Minibinder mutations against a nucleoside 2-deoxyribosyltransferase

The target was a nucleoside 2-deoxyribosyltransferase from the Terrabacteria group, an enzyme that moves deoxyribose between nucleobases. Its binding site consisted mostly of loops, including a stretch near the C-terminus that mixes acidic and hydrophobic residues. Every structure and binding outcome described here was computed rather than measured.

Target sequence: MNKVYLAGPFFDDKQRERVSQVVSALKENKTIDGDNIYLPQDNQSEQYEQFSKPWQRAVYLADTRQVHRADVVVAILDYKDDEGNEPDSGTMFEVGMAVEARIPVILVQFEAGRVINLMLSESLTAFFDVNKNGLKNLSEYNFDILEEKLTENKIL

Starting minibinder, 66 residues: MQRYNRQALSKGAQEKLSAMFQEAGMDARERRAFLYRYDEVARERGIDVSEASEEEFDAIVAEVLQ

Modelled complex:
């Protein structure tokens, strides 16, 4: 069964709700080790003052180690509800690291109609649109096989 | 084979490969290496993986396992 690194912003209630929904879908998936879904939000360095330089170093090293230990990275594309709705840069950094390490990347989109950057669309293995049964499809996706699933979104 | 152009395996082939991976105890990196090699062998033989016969599937798997 596959170990997951779940990349995505978690700084407000809406962002955390998206994380929770993806976690629920992954736990229903028979090819996922439900006890091995890593959430960056659970990575807190209690040793150092939050946002201090040592804290930043500790968080970075722990999260990047977990990306490299994962069998697959599942990334949530959505971030803020502003006009641009640009992805979280930390999430995209982790996606880029996974791609370079040859770790498959699965993308989940909650808000419809996003224009997808070509570097992202060409680097991911599968795209799940929540508005097109994406969470149900994610729960049934065979992570042992990793069938490619292209986005229908406009590419930039 | 580029990862963006990998052909879809039939449902039956996916189930057989998944069972084989579990029996062999393959980790994720081993499964990915196998699937990349599988796609490469299929392409070299001119086999459409979505419509491969049982004989074609077995032949590809046997070559990958060599």
């Amino acid at each position: 069964m596959n170990k997951v690194y779940l990349a995505g912003p978690f700084f407000d209630d809406k962002q955390r709700e998206r994380v929770s929904q993806v976690v629920s879908a992954l736990k229903e998936n028979k090819t996922i080790d439900g006890d091995n879904i890593y959430l960056p939000q659970d990575n807190q360095s209690e040793q150092y003052e939050q946002f201090s330089k040592p804290w930043q170093r500790a968080v970075y090293l722990a999260d990047t180690r977990q990306v490299h230990r994962a069998d697959v990275v599942v990334a949530i594309l959505d971030y803020k509800d502003d006009e641009g709705n640009e992805p979280d840069s930390g999430t995209m950094f982790e996606v880029g690291m996974a791609v370079e390490a040859r770790i498959p990347v699965i993308l989940v989109q909650f808000e419809a109609g996003r224009v997808i950057n070509l570097m992202l669309s060409e680097s991911l293995t599968a795209f799940f649109d929540v508005n097109k049964n994406g969470l149900k499809n994610l729960s049934e996706y065979n992570f042992d096989i990793l069938e490619e699933k292209l986005t229908e979104n406009k590419i930039l | 084979m580029q990862r963006y152009n990998r052909q879809a395996l039939s449902k039956g082939a996916q189930e057989k490969l998944s069972a084989m991976f579990q029996e062999a105890g393959m980790d994720a990196r081993e499964r990915r290496a196998f699937l990349y090699r599988y796609d490469e062998v299929a392409r070299e033989r001119g086999i459409d993986v979505s419509e491969a016969s049982e004989e074609e599937f077995d032949a590809i798997v046997a070559e990958v396992l060599q």

In the starting model, the binder's N-terminal loop and first two helices gathered around target Ile145, with the second helix also reaching target Asn2, Asp71, Arg102 and Pro104. Each mutant was made from the best design so far and compared with it.

Mutating binder arginine 6 to proline was predicted to impair binding. The arginine had hydrogen-bonded to the backbone of target Ile145 and lain against Leu146 and Glu148, whereas the mutant could not be placed reliably. Proline cannot donate that bond and restricts the backbone, and either effect may have mattered. Arg6 stayed.

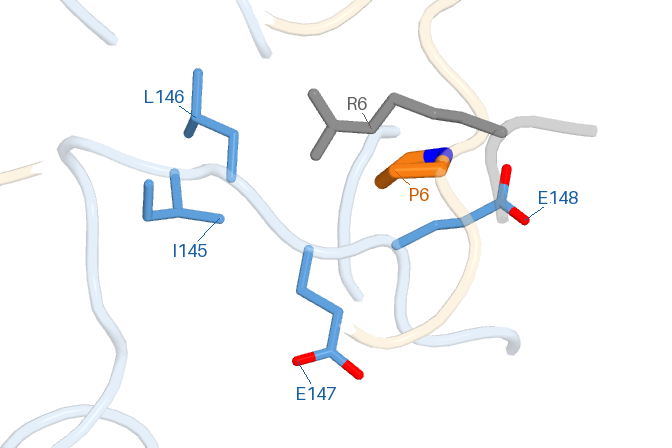
Arginine 6 to proline near target Ile145, Leu146, Glu147 and Glu148, with the old side chain gray, the new one orange and target residues blue. Here and below, any dashes link polar atoms that lie close in one sampled model; the text counts only contacts that most of the models share.

With glutamine 22 changed to tyrosine and leucine 35 to valine, the binder was predicted to bind more tightly. Gln22 had only grazed target Asp144, and Tyr22 made no lasting contact, while Val35 rested on target Ile145 as leucine had. Binder Ser18 gained a hydrogen bond to target Asn142, but the contacts did not reveal which mutation helped. Both were carried forward.

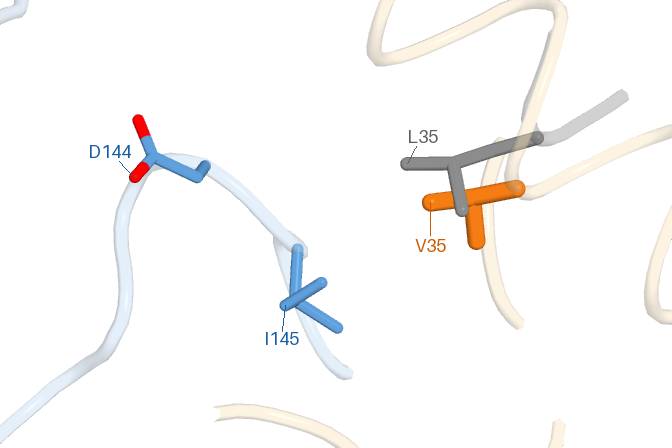
Leucine 35 to valine, beside target Asp144 and Ile145.

Glutamate 15 to aspartate, in the first helix, left predicted binding about the same. The glutamate had no consistent partner, and the shorter aspartate formed a salt bridge with target Lys30. Such pairs often gain little when water competes for the charges, which may have applied here. Glu15 was retained.

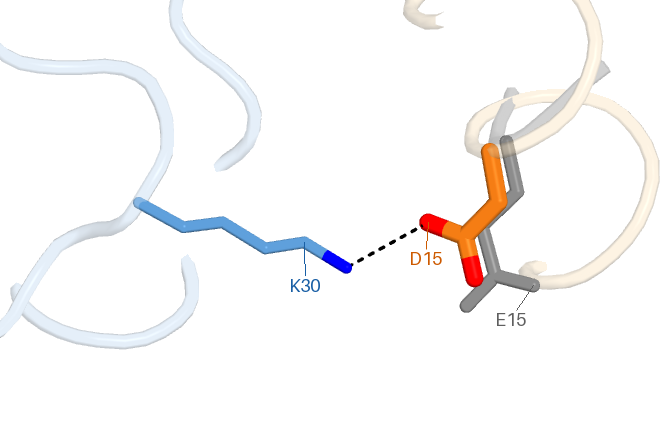
Glutamate 15 to aspartate, with target Lys30.

A mutant combining phenylalanine 21 to tryptophan with arginine 31 to threonine was predicted to bind far more weakly. Phe21 had lightly touched target Asp144 and Ile145, while Arg31 had a hydrogen bond to target Asn2 and a salt bridge to Asp144. No dependable complex emerged, perhaps because threonine lacks arginine's reach and charge, or because the larger ring did not fit. Neither mutation was kept.

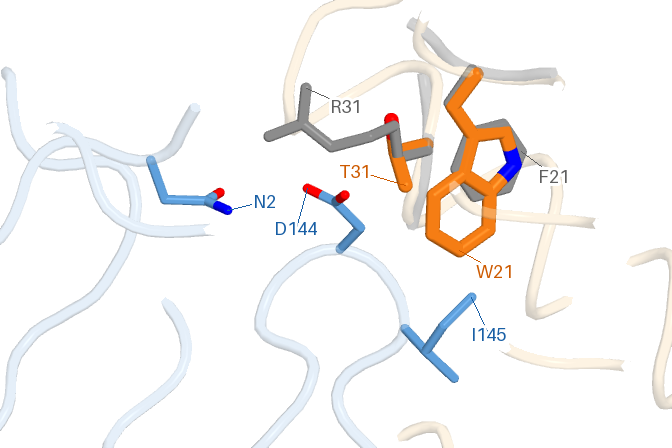
Phenylalanine 21 to tryptophan and arginine 31 to threonine, overlaid on the earlier pose near target Asn2, Asp144 and Ile145.

Arginine 31 to glutamate together with arginine 32 to aspartate was predicted to impair binding severely. The arginines had engaged target Asn2, Asp144 and Leu146, and the mutant's position was uncertain. Repulsion from target Asp71 and Asp144 was a plausible cause, and the pair was discarded.

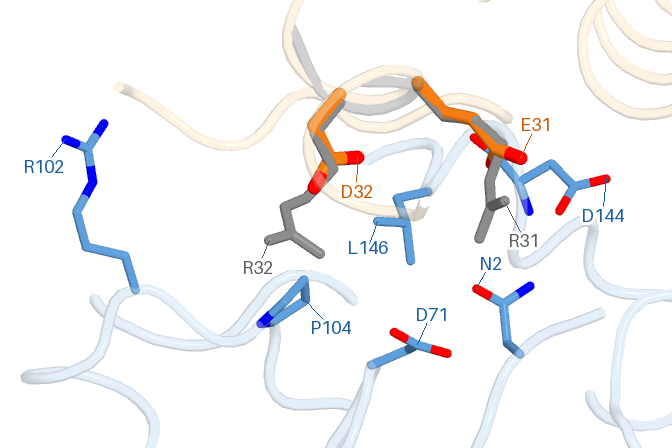
Arginine 31 to glutamate and arginine 32 to aspartate, overlaid on the earlier pose near target Asn2, Asp71, Asp144 and Leu146.

Changing arginine 29 to tryptophan and arginine 32 to phenylalanine was predicted to improve binding, and both were adopted. Arg29 had lacked a stable contact, but Trp29 lay against target Arg102 and Pro104, side chains that suit a broad aromatic ring. Phe32 kept the contact with target Leu146 and added Thr125. The binder also shifted: its Leu9 met target Glu147 through packing and a backbone hydrogen bond, and its Gln14 switched hydrogen-bond partners from Glu147 to Asn142. Binder Leu17 and Ser18 lost their respective contacts with target Ile145 and Asn142.

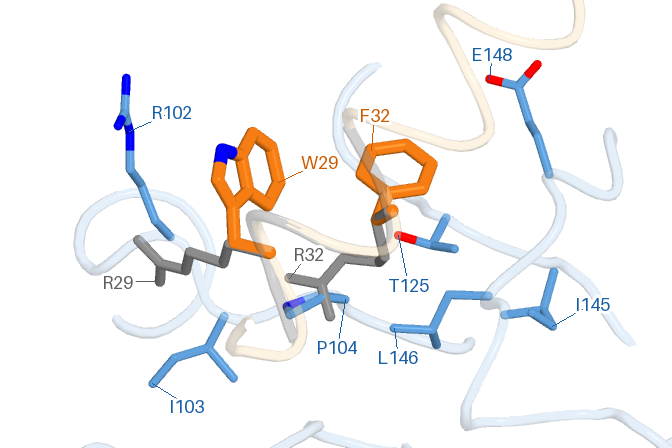
Arginine 29 to tryptophan and arginine 32 to phenylalanine near target Arg102, Pro104, Thr125 and Leu146, with the old binder overlaid on the new pose.

Tighter binding was predicted for serine 18 to threonine, which was kept. Serine had only brushed target Asp144 and Ile145, whereas threonine packed against Asp144, and binder Tyr22 gained a hydrogen bond to the same aspartate. The extra methyl group may have helped seat the first helix.

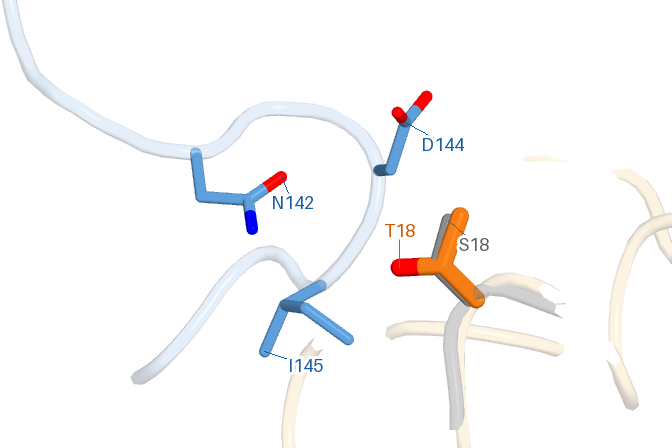
Serine 18 to threonine, with target Asn142, Asp144 and Ile145.

The alanine 28 to leucine mutant was predicted to bind much more weakly. Alanine's methyl group had sat against target Asp71 and Pro104, and leucine gave no convincing arrangement. The second helix probably passed too close to the target for a larger side chain, so Ala28 remained.

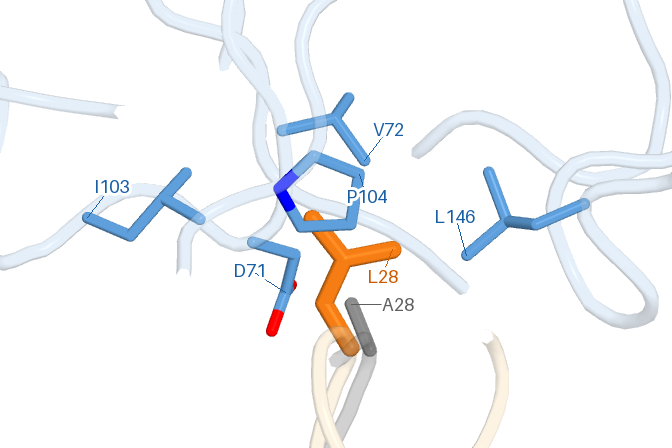
Alanine 28 to leucine, overlaid on the earlier pose near target Asp71, Val72 and Pro104.

Asparagine 5 to proline, paired with alanine 28 to isoleucine, was predicted to impair binding greatly and was dropped. Asn5 had packed against target Leu150 and hydrogen-bonded to its backbone. The mutant had no trustworthy pose. Crowding at position 28 would agree with the leucine result, although losing the asparagine could also have contributed.

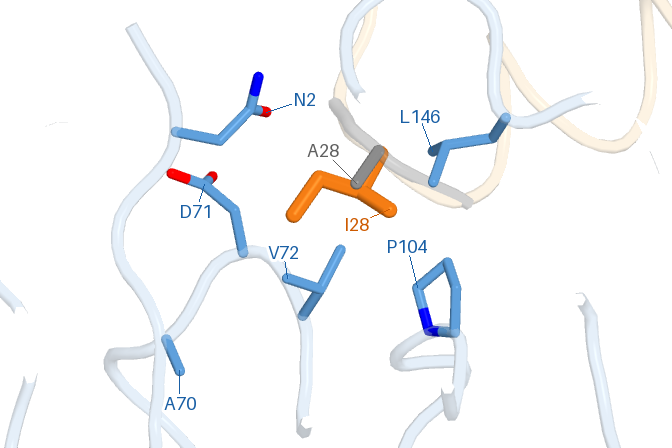
Alanine 28 to isoleucine, overlaid on the earlier pose near target Asp71, Val72 and Pro104.

Predicted binding was essentially unchanged by glutamine 2 to methionine. The glutamine had only skimmed target Leu150, and methionine found no regular partner, suggesting that this position contributed little. The best design so far kept Gln2.

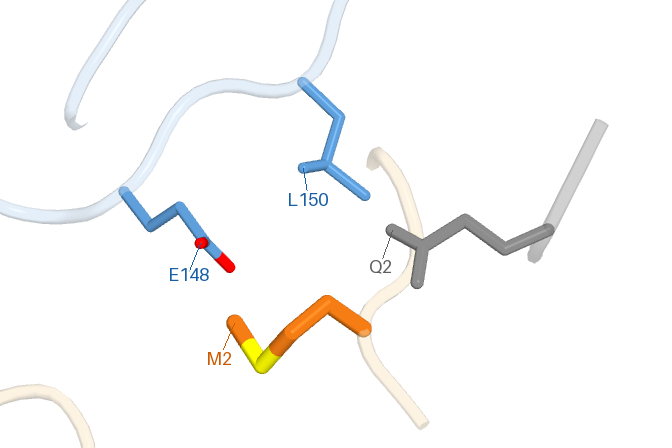
Glutamine 2 to methionine near target Glu148 and Leu150, with the old binder overlaid on the new pose.

Much weaker binding was predicted for asparagine 5 to glutamate combined with alanine 28 to glycine. Glu5 lost the hold on target Leu150, and Gly28 made only glancing contact with target Asp71, Pro104 and Leu146. Binder Trp29 came away from target Pro104 and binder Val35 from Glu147, although Phe32 picked up target Glu148. Either mutation could have loosened the interface, and both were rejected.

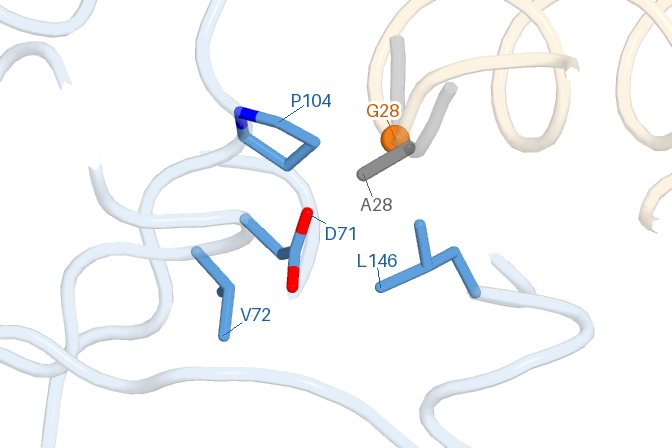
Alanine 28 to glycine, with target Asp71, Val72, Pro104 and Leu146.

The mutant carrying glutamine 2 to methionine and tryptophan 29 to glutamate was predicted to bind far more weakly and was set aside. It could not be positioned with confidence. Since Met2 alone had made little difference, Glu29 was the likely cause. Its negative charge apparently could not substitute for the ring lying against target Arg102 and Pro104, despite the arginine's positive charge.

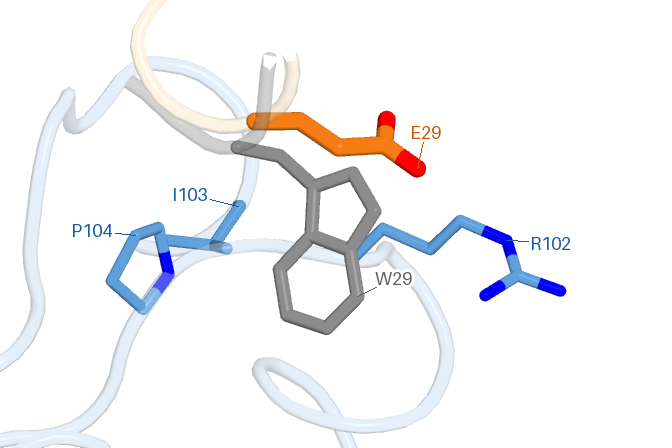
Tryptophan 29 to glutamate, with target Arg102, Ile103 and Pro104.

Reverting phenylalanine 32 to arginine was predicted to leave binding much as it was. Arginine preserved the packing against target Thr125 and Leu146, reached Pro104 and hydrogen-bonded to Thr125, while binder Tyr36 lost contact with target Glu148. This suggested that Trp29 had supplied most of the gain when the two aromatic residues arrived together. Phe32 stayed.

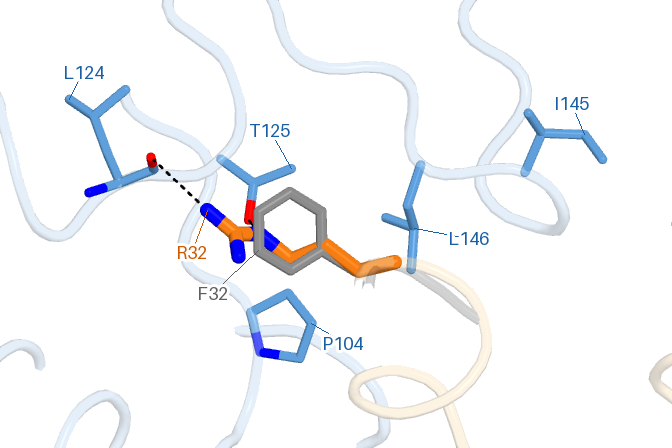
Phenylalanine 32 to arginine, with target Pro104, Thr125 and Leu146.

Alanine 8 to proline, in the N-terminal loop, was predicted to improve binding and was carried forward. Both residues only just reached target Glu147, so the contacts did not explain the gain. Proline may have stiffened the loop in a shape suited to the site.

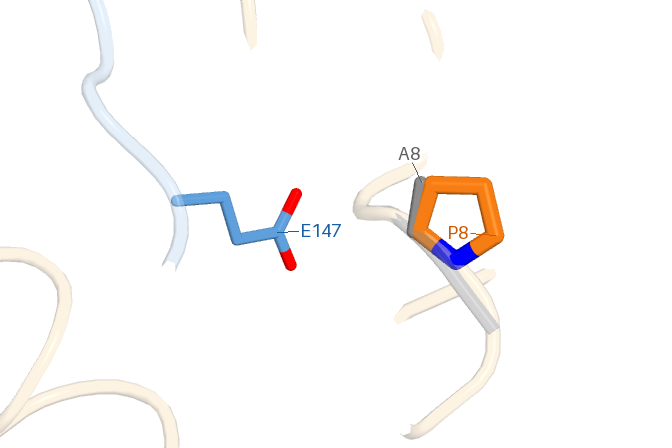
Alanine 8 to proline, beside target Glu147.

Asparagine 5 to glutamate and alanine 28 to glycine, now made with Pro8 present, were again predicted to impair binding severely. Glu5 gave up the contacts with target Lys149 and Leu150, and Gly28 lost target Asp71 and scarcely reached Pro104. Binder Arg3, Trp29 and Arg31 also lost packing against target Leu150, Pro104 and Asp144, respectively. New contacts from Arg31 to target Leu146 and Phe32 to target Glu148 evidently did not compensate, and the pair was not kept.

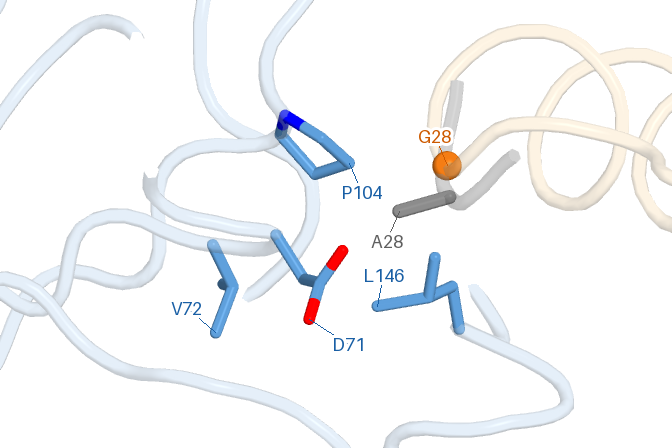
Alanine 28 to glycine, near target Asp71, Val72, Pro104 and Leu146.

With arginine 31 changed to asparagine, the binder was predicted to bind much more weakly. Arg31 had hydrogen-bonded to target Asn2 and the backbone of Phe143 and Asp144, and the mutant had no reliable placement. A short, neutral side chain probably could not span those partners, consistent with the double mutants containing threonine or glutamate here. Arg31 was retained.

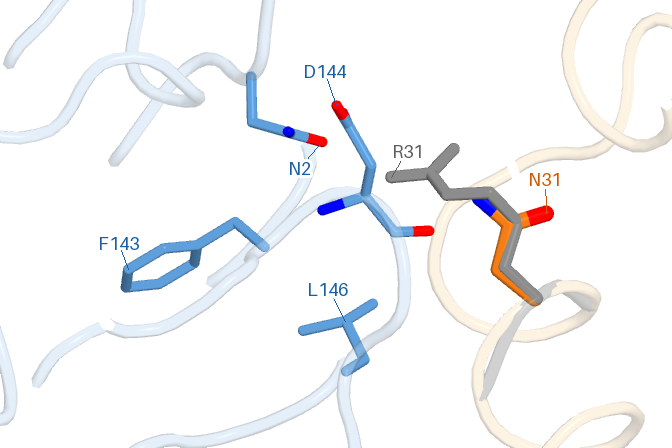
Arginine 31 to asparagine, overlaid on the earlier pose near target Asn2, Phe143, Asp144 and Leu146.

The best design overall combined alanine 8 to proline, serine 18 to threonine, glutamine 22 to tyrosine, arginine 29 to tryptophan, arginine 32 to phenylalanine and leucine 35 to valine. It was predicted to bind far more tightly than the starting design, with a confidently modelled interface.

Final sequence: MQRYNRQPLSKGAQEKLTAMFYEAGMDAWERFAFVYRYDEVARERGIDVSEASEEEFDAIVAEVLQ

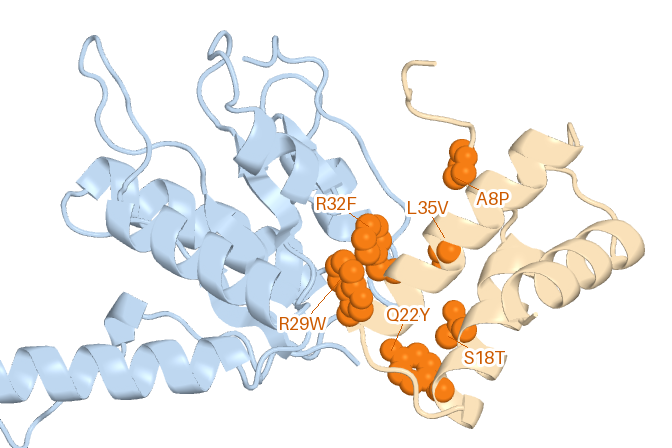
The final complex, with the target pale blue, the binder pale orange and side chains that differ from the start as orange spheres.

The predictions favored a binder whose second helix carried a small alanine at 28 against target Asp71 and Pro104, a broad aromatic ring at 29 against Arg102 and Pro104, and an arginine at 31 linking target Asn2 to the loop around Asp144. Position 32 accepted either phenylalanine or arginine over target Thr125 and Leu146. On the first helix, threonine was preferred to serine at 18, beside target Asp144. Binder Tyr22 also met that aspartate, and Gln14, Phe21 and Val35 covered target Ile145, although none was tested alone. In the binder's loop, the predictions favored proline at 8, with Asn5 holding target Leu150 and Arg3 pairing with target Glu122 and Glu148.

The predictions argued against replacing Arg31, adding bulk at 28, or placing glutamate at 29 or proline at 6. Glycine at 28, tryptophan at 21, aspartate at 32 and replacements of Asn5 appeared only in double mutants with much weaker predicted binding, so their individual costs remained uncertain.